A binder at this site on the Bypass of forespore C C-terminal domain-containing protein from Paenibacillus faced a mixed chemical problem. Nonpolar side chains and strand backbone lay among charged and polar groups, so covering the greasy surface also meant accommodating neighbours that are costly to strip of water.

Target sequence: MGKRTLFTLTTAIMTGGLLFAMAGYAAFNSPEQIGLQDFIQIHQQQKDKNLAGDSFSAAQLSEFSIAIDATATAEQIQAYSDASFKKLLQPTNERLWFVMINGAPEGILIANDKKPVKMGGKNRSKDLLKLYHSARGLAANDEQVRYVEFEGQGLLLVLSGEAESVFLSQGLASLLQLPEGQVQPREVIAKMKARIAPTSAQQE

Starting nanobody (VHH): QLQLVESGGGLVQAGGSMRLSCAASGSISNYEMGWHRQAPGKQRELVAAIDDGGTKYDDSVKGRFTISRDNTKNTVYLQMNSLKVEDTAVYYCARYPSSDNDMLYWGQGTQVTVSS

Co-folded model of the target and the binder:
Amino acid sequence: MGKRTLFTLTTAIMTGGLLFAMAGYAAFNSPEQIGLQDFIQIHQQQKDKNLAGDSFSAAQLSEFSIAIDATATAEQIQAYSDASFKKLLQPTNERLWFVMINGAPEGILIANDKKPVKMGGKNRSKDLLKLYHSARGLAANDEQVRYVEFEGQGLLLVLSGEAESVFLSQGLASLLQLPEGQVQPREVIAKMKARIAPTSAQQE
Amino acid sequence: QLQLVESGGGLVQAGGSMRLSCAASGSISNYEMGWHRQAPGKQRELVAAIDDGGTKYDDSVKGRFTISRDNTKNTVYLQMNSLKVEDTAVYYCARYPSSDNDMLYWGQGTQVTVSS
């Protein structure tokens, strides 16, 4: 009798009104799911501001996420003389998800282990997802790909043994005056140092 | 990176008043700013928002709460009057993105507890 599954579901529904709410609420209480609901609500409130077309209620998180590392301070970057990019980074408890509607990226969402932190818009998500597909192709697993921001723009770092591969977003490539996509880590380090260091002490 | 720091929360009796502040480490000019809240066991919800075109309020707070801003101090305020026990929540400040290439930023939150 296939009714065992149906009978169990019926019992769970009748007795688990509170239980379903609690279980569903726990799933919605994850930092990234809270962030997804924030994304939906905020974009609905901004719909009258010239955002049209998409039903944000259909938004879902990507099935993968990207670990986020923080850069060293400007002082530490300036003093840095090694070629390794990963040594300028510190792990964080933050991760990045894509917000997807019908297979298309509509935004990015960053959350830590307790709460959502920030989110980004459609163009940023499209650029980053394209970059991620390139970077992920060089990685053995998701944890070998790291997201890093510099002056508000993103890059992806791929760690494979001792090898390091850096992939610049369009925004960061423009900022650093480097090609989009994969670039040599030492070139990125050199450009970051040049942007931080003024040509004179009174610049800025 | 932009930082938003809320202050002014605490314990207040029902019917009382409280003013929340949100200090931004960078400019809030030309940005829509908002206050959200998260009650225990509930999802975060919009309370009020402000931009150059005006203000918006959730129906549950209309007439009791007022959002305002001082762009010269990069600060947003939430004046809360006639507080109710159901207003108990962690209140979060947000700076909304100005374009599809921008980011939304959240503050760390400030607890408001309304006792009966």
């Amino acid at each position: 009798m296939g009714k065992r599954t149906l009978f169990t579901l019926t019992t769970a529904i009748m007795t688990g009104g509170l239980l379903f709410a609690m279980a569903g609420y726990a799933a919605f209480n994850s930092p990234e799911q809270i962030g997804l609901q924030d994304f939906i609500q905020i974009h609905q409130q901004q719909k009258d501001k010239n955002l049209a077309g998409d039903s944000f209620s259909a938004a879902q998180l990507s099935e993968f996420s990207i670990a986020i590392d923080a850069t060293a301070t400007a002082e530490q970057i300036q003093a840095y003389s090694d070629a390794s990019f990963k040594k300028l980074l510190q792990p964080t408890n933050e991760r990045l998800w894509f917000v997807m509607i019908n297979g298309a990226p509509e935004g990015i969402l960053i959350a830590n282990d307790k709460k959502p932190v920030k989110m980004g818009g459609k163009n940023r998500s499209k650029d980053l997802l394209k970059l991620y597909h390139s970077a992920r192709g060089l990685a053995a697993n998701d944890e070998q790909v790291r997201y890093v921001e510099f002056e508000g723009q993103g890059l992806l770092l791929v760690l494979s043994g001792e090898a390091e591969s850096v992939f610049l977003s369009q925004g960061l490539a423009s900022l650093l005056q480097l090609p989009e996509g994969q670039v040599q880590p030492r070139e990125v380090i050199a450009k970051m140092k040049a942007r931080i260091a003024p040509t004179s002490a009174q610049q800025e | 990176q932009l930082q938003l720091v809320e202050s002014g929360g605490g314990l207040v009796q029902a019917g009382g008043s409280m003013r929340l502040s949100c200090a931004a480490s960078g400019s809030i000019s030309n940005y829509e700013m908002g206050w959200h809240r998260q009650a225990p066991g509930k999802q975060r919800e919009l309370v009020a928002a402000i931009d150059d075109g005006g203000t918006k309020y959730d129906d549950s707070v209309k007439g009791r709460f007022t959002i305002s801003r001082d762009n010269t101090k990069n600060t947003v305020y939430l004046q809360m009057n006639s507080l109710k026990v159901e207003d108990t929540a962690v209140y979060y400040c947000a700076r909304y993105p100005s374009s599809d290439n921008d980011m939304l930023y959240w503050g760390q939150g400030t607890q408001v507890t309304v006792s009966s």

All structures and binding effects described here were computed by a predictive model, and none was measured at the bench. Residues are numbered sequentially along each chain, without an antibody numbering scheme.

In the starting model, the binder's CDR3 ran along a target strand. Binder Asp102, Leu104 and framework Trp106 formed backbone hydrogen bonds with target Gly121, Met119 and Val117, respectively, while other framework residues met the helix carrying target Asp38, Ile42 and Gln45. Each variant was built on the best design so far, called the template.

The CDR3 variant Y96Q/D100E/L104V was predicted to bind more weakly than the start, which remained the template. Binder Tyr96 and Leu104 had both rested against target Ile42, and binder Asp100 against target Asn123. The variant could not be placed reliably, so poorer coverage of Ile42 by the smaller side chains was only a possible cause.

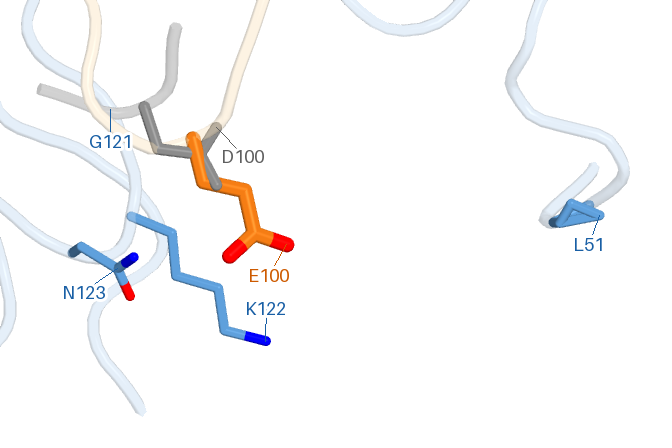
D100E near target Lys122 and Asn123, with the old side chain gray, the new one orange and target residues blue. Here and below, any dashes link polar atoms that lie close in one sampled model; only those that persist from model to model count as bonds in the text.

D51E/M103W was predicted to bind more tightly and became the template. In CDR3, Trp103 kept methionine's contacts with target Ile108, Lys118, Met119, Gly120 and Arg124 and also reached Ile110. Binder Asn101 gained a backbone hydrogen bond to target Arg124, while the CDR2 mutation gave up a salt bridge to target Lys49. The broad indole probably filled the site better, although the mutations were not tested separately.

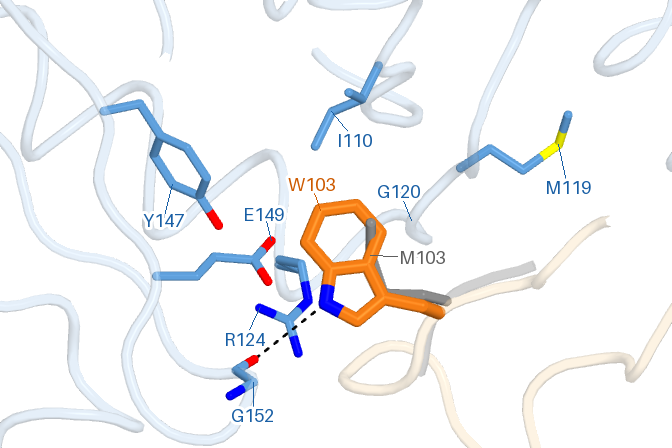
M103W among target Ile110, Met119, Arg124 and Glu149.

With E32Y/D100S, predicted binding became far weaker. Binder Glu32 in CDR1 had only grazed target Gln46, whereas Asp100 had lain against target Asn123. No dependable arrangement emerged to show whether the added ring or the lost carboxylates mattered more.

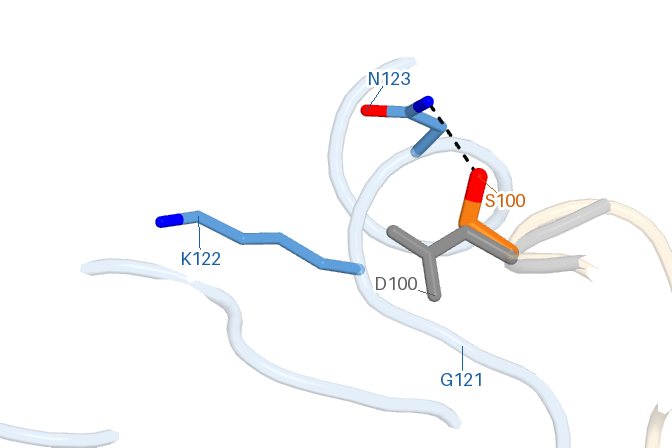
D100S beside target Gly121, Lys122 and Asn123.

W103L/L104Y/Y105D was predicted to bind much more weakly. It rewrote the CDR3 segment lying along target Lys118 and Met119, and the model could no longer position the binder with confidence. Shrinking the indole, adding a hydroxyl near target Ile42 and removing the ring against Lys118 could each have contributed.

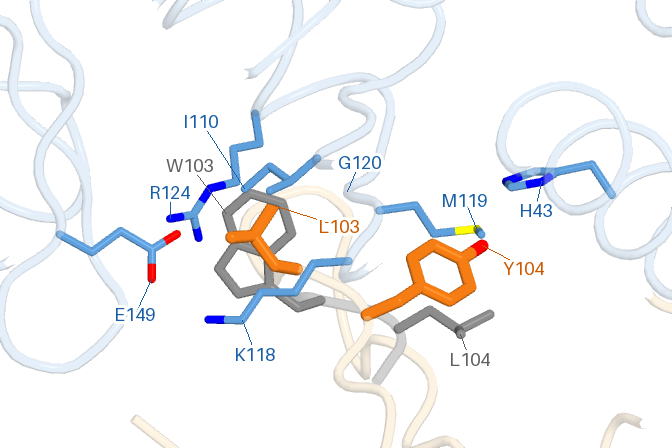
W103L/L104Y with target Ile110, Lys118, Met119 and Arg124.

For E51D/W103E, the prediction was far weaker binding, with no trustworthy bound structure. Because binder position 51 reverted, this variant differed from the start only in having glutamate in place of Met103. A likely problem was the cost of burying charge where tryptophan had covered target Ile108 and Ile110.

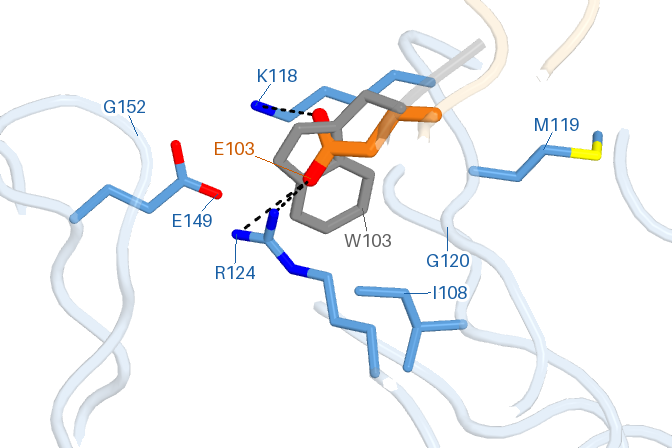
W103E near target Ile108, Met119, Arg124 and Glu149.

N101Y/L104F was predicted to bind more tightly, and both mutations were carried forward. Binder Tyr101 retained the backbone hydrogen bond to target Arg124, settled against Asn123 and Arg124, and hydrogen-bonded to Asp127 on the same helix. Binder Phe104 kept leucine's contacts with target Ile42 and Met119, including the backbone bond. The larger rings apparently outweighed the packing lost at framework His36, Arg44 and Leu46.

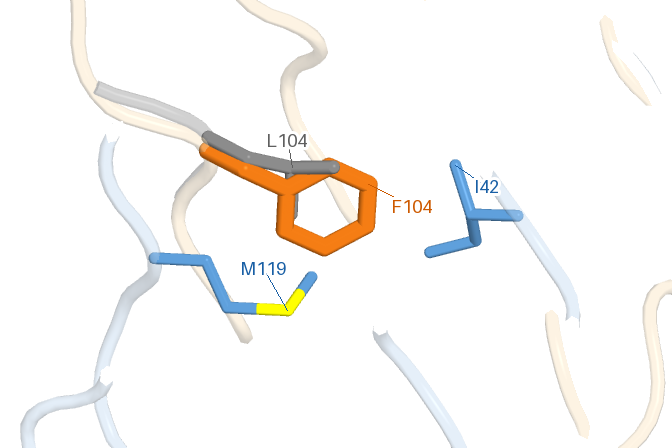
L104F against target Ile42 and Met119.

S29R/D52G/P97S, one mutation in each CDR, gave tighter predicted binding and became the template. None of these positions touched the target consistently before or after, but binder Asp100 gained a backbone-to-backbone hydrogen bond with target Arg124. Replacing the rigid proline may have let CDR3 adjust, though no single mutation could be credited.

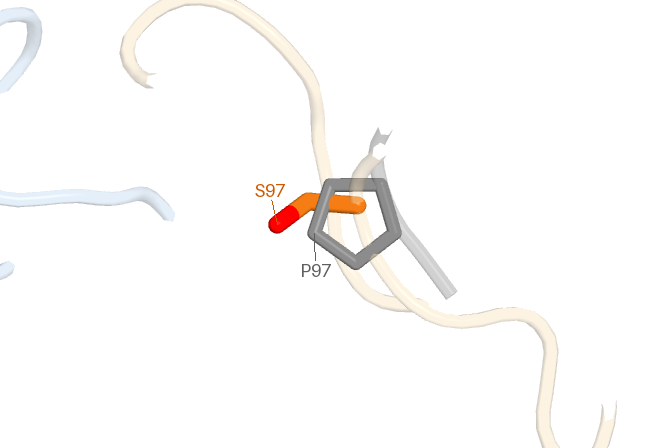
P97S, with no target residue close enough to be drawn.

D100Y/F104L was predicted to bind far more weakly than this template. Binder Tyr100 made hydrogen bonds to target Asp127 and Gln170, but the backbone bond to target Arg124 disappeared, as did the bond from binder Tyr101 to Asp127. Binder Leu104 kept the same partners as phenylalanine. The new tyrosine may have competed with its neighbour, and leucine may have covered less surface.

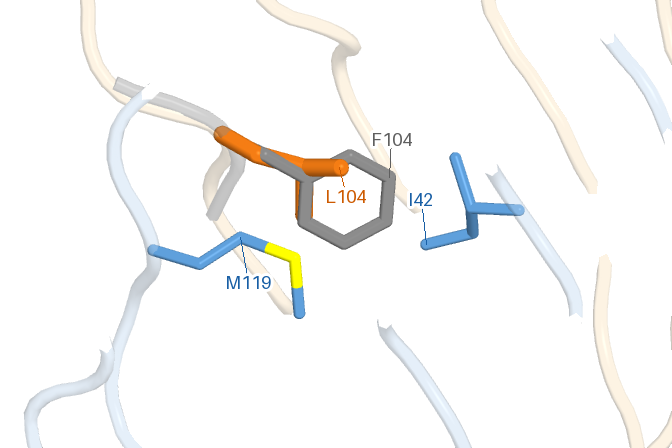
F104L beside target Ile42 and Met119.

Modelled binding was much weaker for D100N/Y105R. Binder Asn100 still touched target Asn123 but lacked the backbone bond to Arg124. Binder Arg105 put a positive charge beside target Lys118, where tyrosine had packed, suggesting repulsion. Binder Tyr101, Trp106 and Gln108 also lost hydrogen bonds to target Asp127, Val117 and Lys115, respectively.

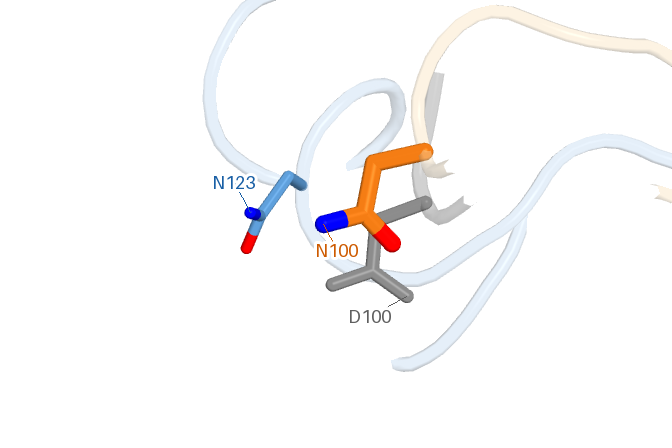
D100N next to target Asn123.

R29S/E51D/K56Y was predicted to bind more weakly. Replacing CDR2 Lys56 removed a like charge near target Lys49, yet none of the new residues held a steady contact. Some contacts with the target's Asp38 to Gln46 helix returned, while binder Tyr101 lost its bond to target Asp127. That loss may have mattered, but the mutated positions offered no direct explanation.

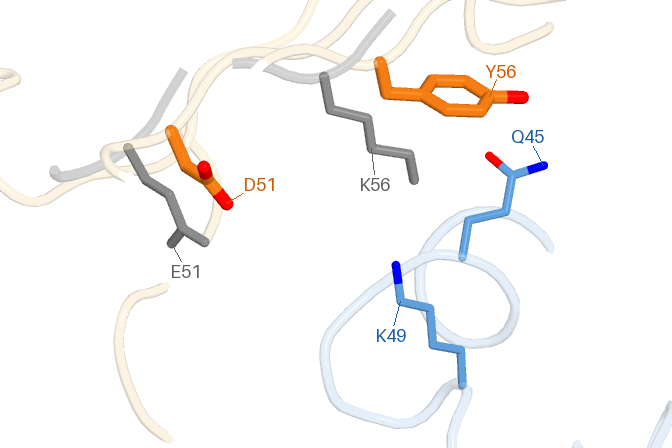
K56Y/E51D near target Gln45 and Lys49.

Y96Q/W103E/F104Y was expected from the model to bind far more weakly. It removed the binder ring lying against target Gln45 and Gln46, replaced the indole with an acid and added a hydroxyl near target Ile42 and Met119. No reliable complex resulted, consistent with the earlier glutamate at binder position 103.

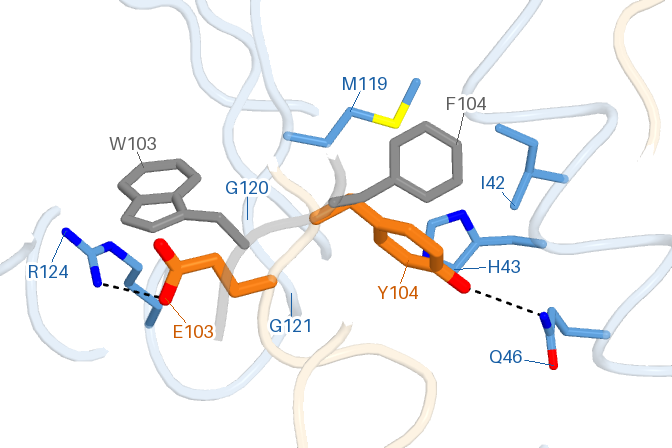
W103E/F104Y among target Ile42, Met119, Gly120 and Arg124.

After Y96F/W103Q, predicted binding was much weaker and the binder's placement uncertain. Phenylalanine lacked the hydroxyl of binder Tyr96, which had hydrogen-bonded to target Gln45. Glutamine, though uncharged, probably could not replace the indole's broad surface against target Ile108 and Ile110.

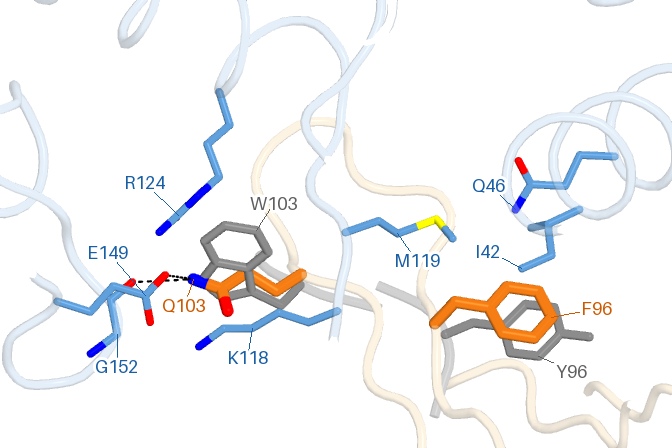
Y96F/W103Q with target Ile42, Gln46, Met119 and Arg124.

D100G/D102K was predicted to bind far more weakly. Binder Asp100 had engaged target Asn123 and Arg124, and Asp102 had lightly brushed the target's Met119 to Gly121 stretch. Neither replacement held a contact, the binder shifted, and its Tyr101 let go of target Asp127. Glycine's flexibility or lysine's charge near Arg124 could have unsettled the loop.

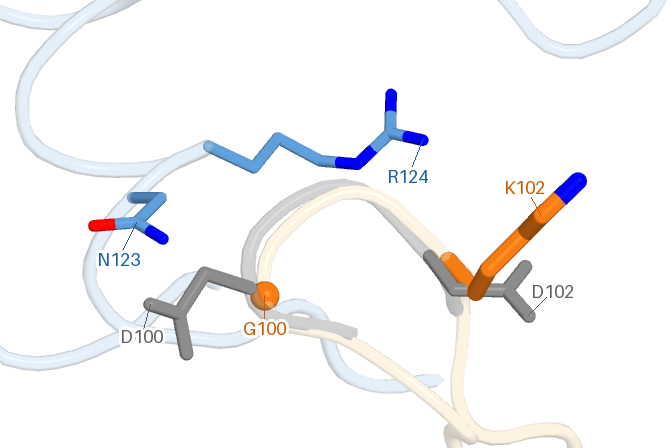
D100G/D102K near target Asn123 and Arg124.

The computed result for D102Q/Y105D was much weaker binding, without a credible docked arrangement. An acid at binder position 105 might have paired with target Lys118, but variants with either charge there had fared poorly. This suggested a preference for a ring along the lysine's hydrocarbon stem, although losing the light contacts of binder Asp102 could also have contributed.

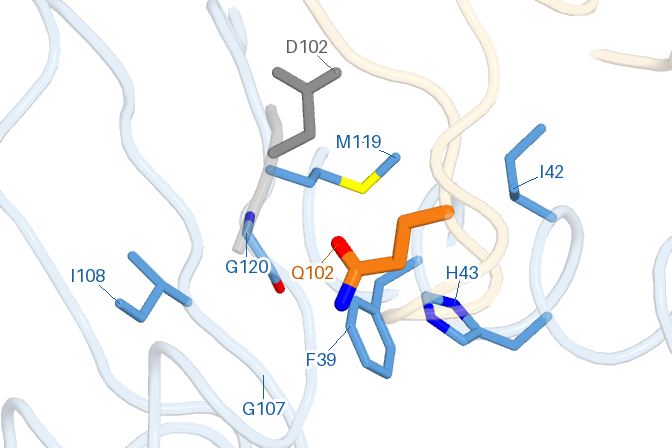
D102Q, laid onto the template's pose, with target Ile108, Met119 and Gly120.

K56Y/Y96P was predicted to bind much more weakly. Binder Tyr56 again found no partner, Pro96 lost tyrosine's contacts with target Gln45 and Gln46, and binder Asp100 lost its backbone bond to target Arg124. Since K56Y had appeared in a milder setback, proline seemed the likelier cause, perhaps by distorting the base of CDR3.

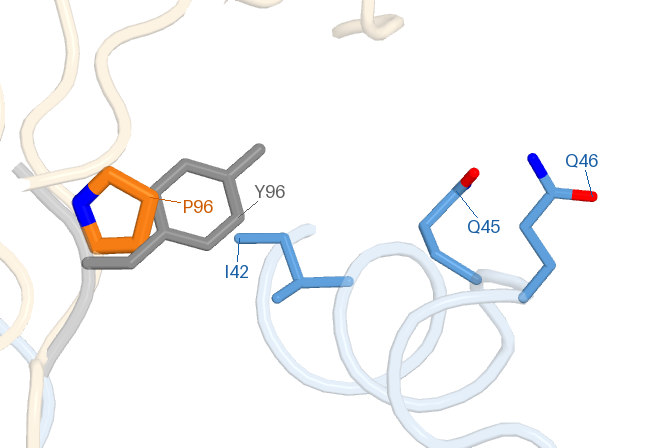
Y96P beside target Ile42, Gln45 and Gln46.

S99D/Y101D/F104L bound far more weakly in the prediction, and its position on the target was unresolved. Binder Ser99 had held no steady contact, and leucine at 104 had been accommodated before. Suspicion therefore fell on binder Asp101, which replaced a hydrogen-bond partner of target Asp127 with a like charge.

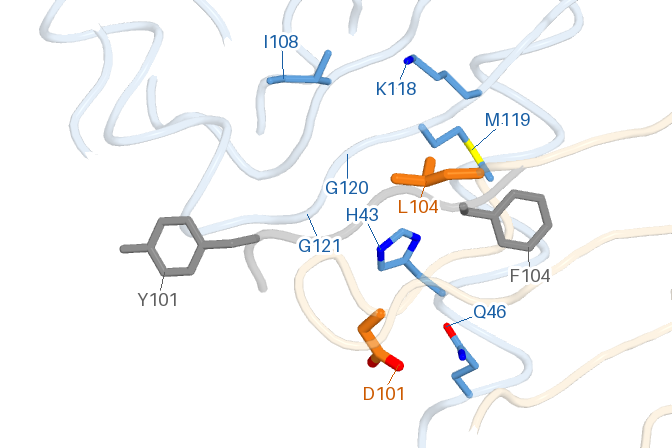
Y101D/F104L, laid onto the template's pose, with target Ile108, Lys118 and Met119.

Y101D/D102N/W103E was predicted to bind much more weakly. Besides neutralizing the lightly engaged Asp102, it put acids in place of the binder rings that had met target Asn123 and Asp127 and covered Ile108 and Ile110. Losing both plausibly explained why no convincing complex formed.

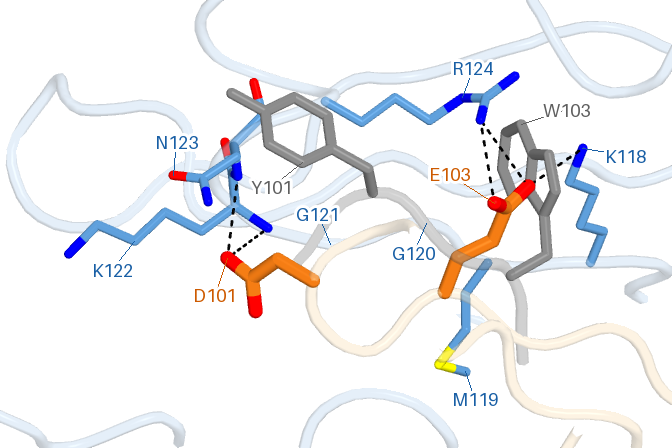
Y101D/W103E near target Met119, Gly120, Asn123 and Arg124.

The best design was the template that combined S29R/D51E/D52G/P97S/N101Y/M103W/L104F. It was predicted to bind far more tightly than the start, with moderate confidence in the modelled interface.

Final sequence: QLQLVESGGGLVQAGGSMRLSCAASGSIRNYEMGWHRQAPGKQRELVAAIEGGGTKYDDSVKGRFTISRDNTKNTVYLQMNSLKVEDTAVYYCARYSSSDYDWFYWGQGTQVTVSS

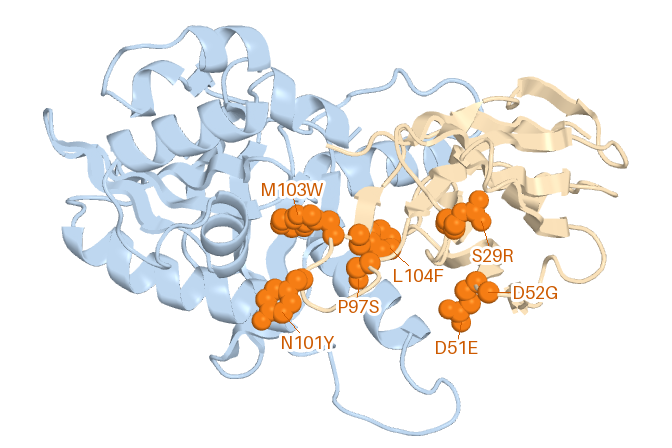
The final complex, with the target pale blue, the binder pale orange and side chains that differ from the start as orange spheres.

The predictions favored a binder that paired its backbone with target Val117 and Met119 and covered the surrounding side chains with aromatic rings. On the binder, that meant tryptophan at 103 against target Ile108 and Ile110, phenylalanine at 104 against target Ile42 and Met119, and tyrosine at 105 along target Lys118. Framework Trp106, never varied, lay against target Asp38 and Ile42. Tyrosines at binder positions 96 and 101 combined packing with hydrogen bonds to target Gln45 and Asp127, respectively, and binder Asp100 bonded to the backbone of target Arg124.

The predictions disfavored variants with leucine or polar residues at binder position 103, either charge at 105, an acid at 101, or replacements of Tyr96, Asp100 or Asp102. Because mutations came in groups, these preferences remained inferences. Overall, preserving the CDR3 rings and backbone bonds appeared to count for more than matching the charge of target Lys49.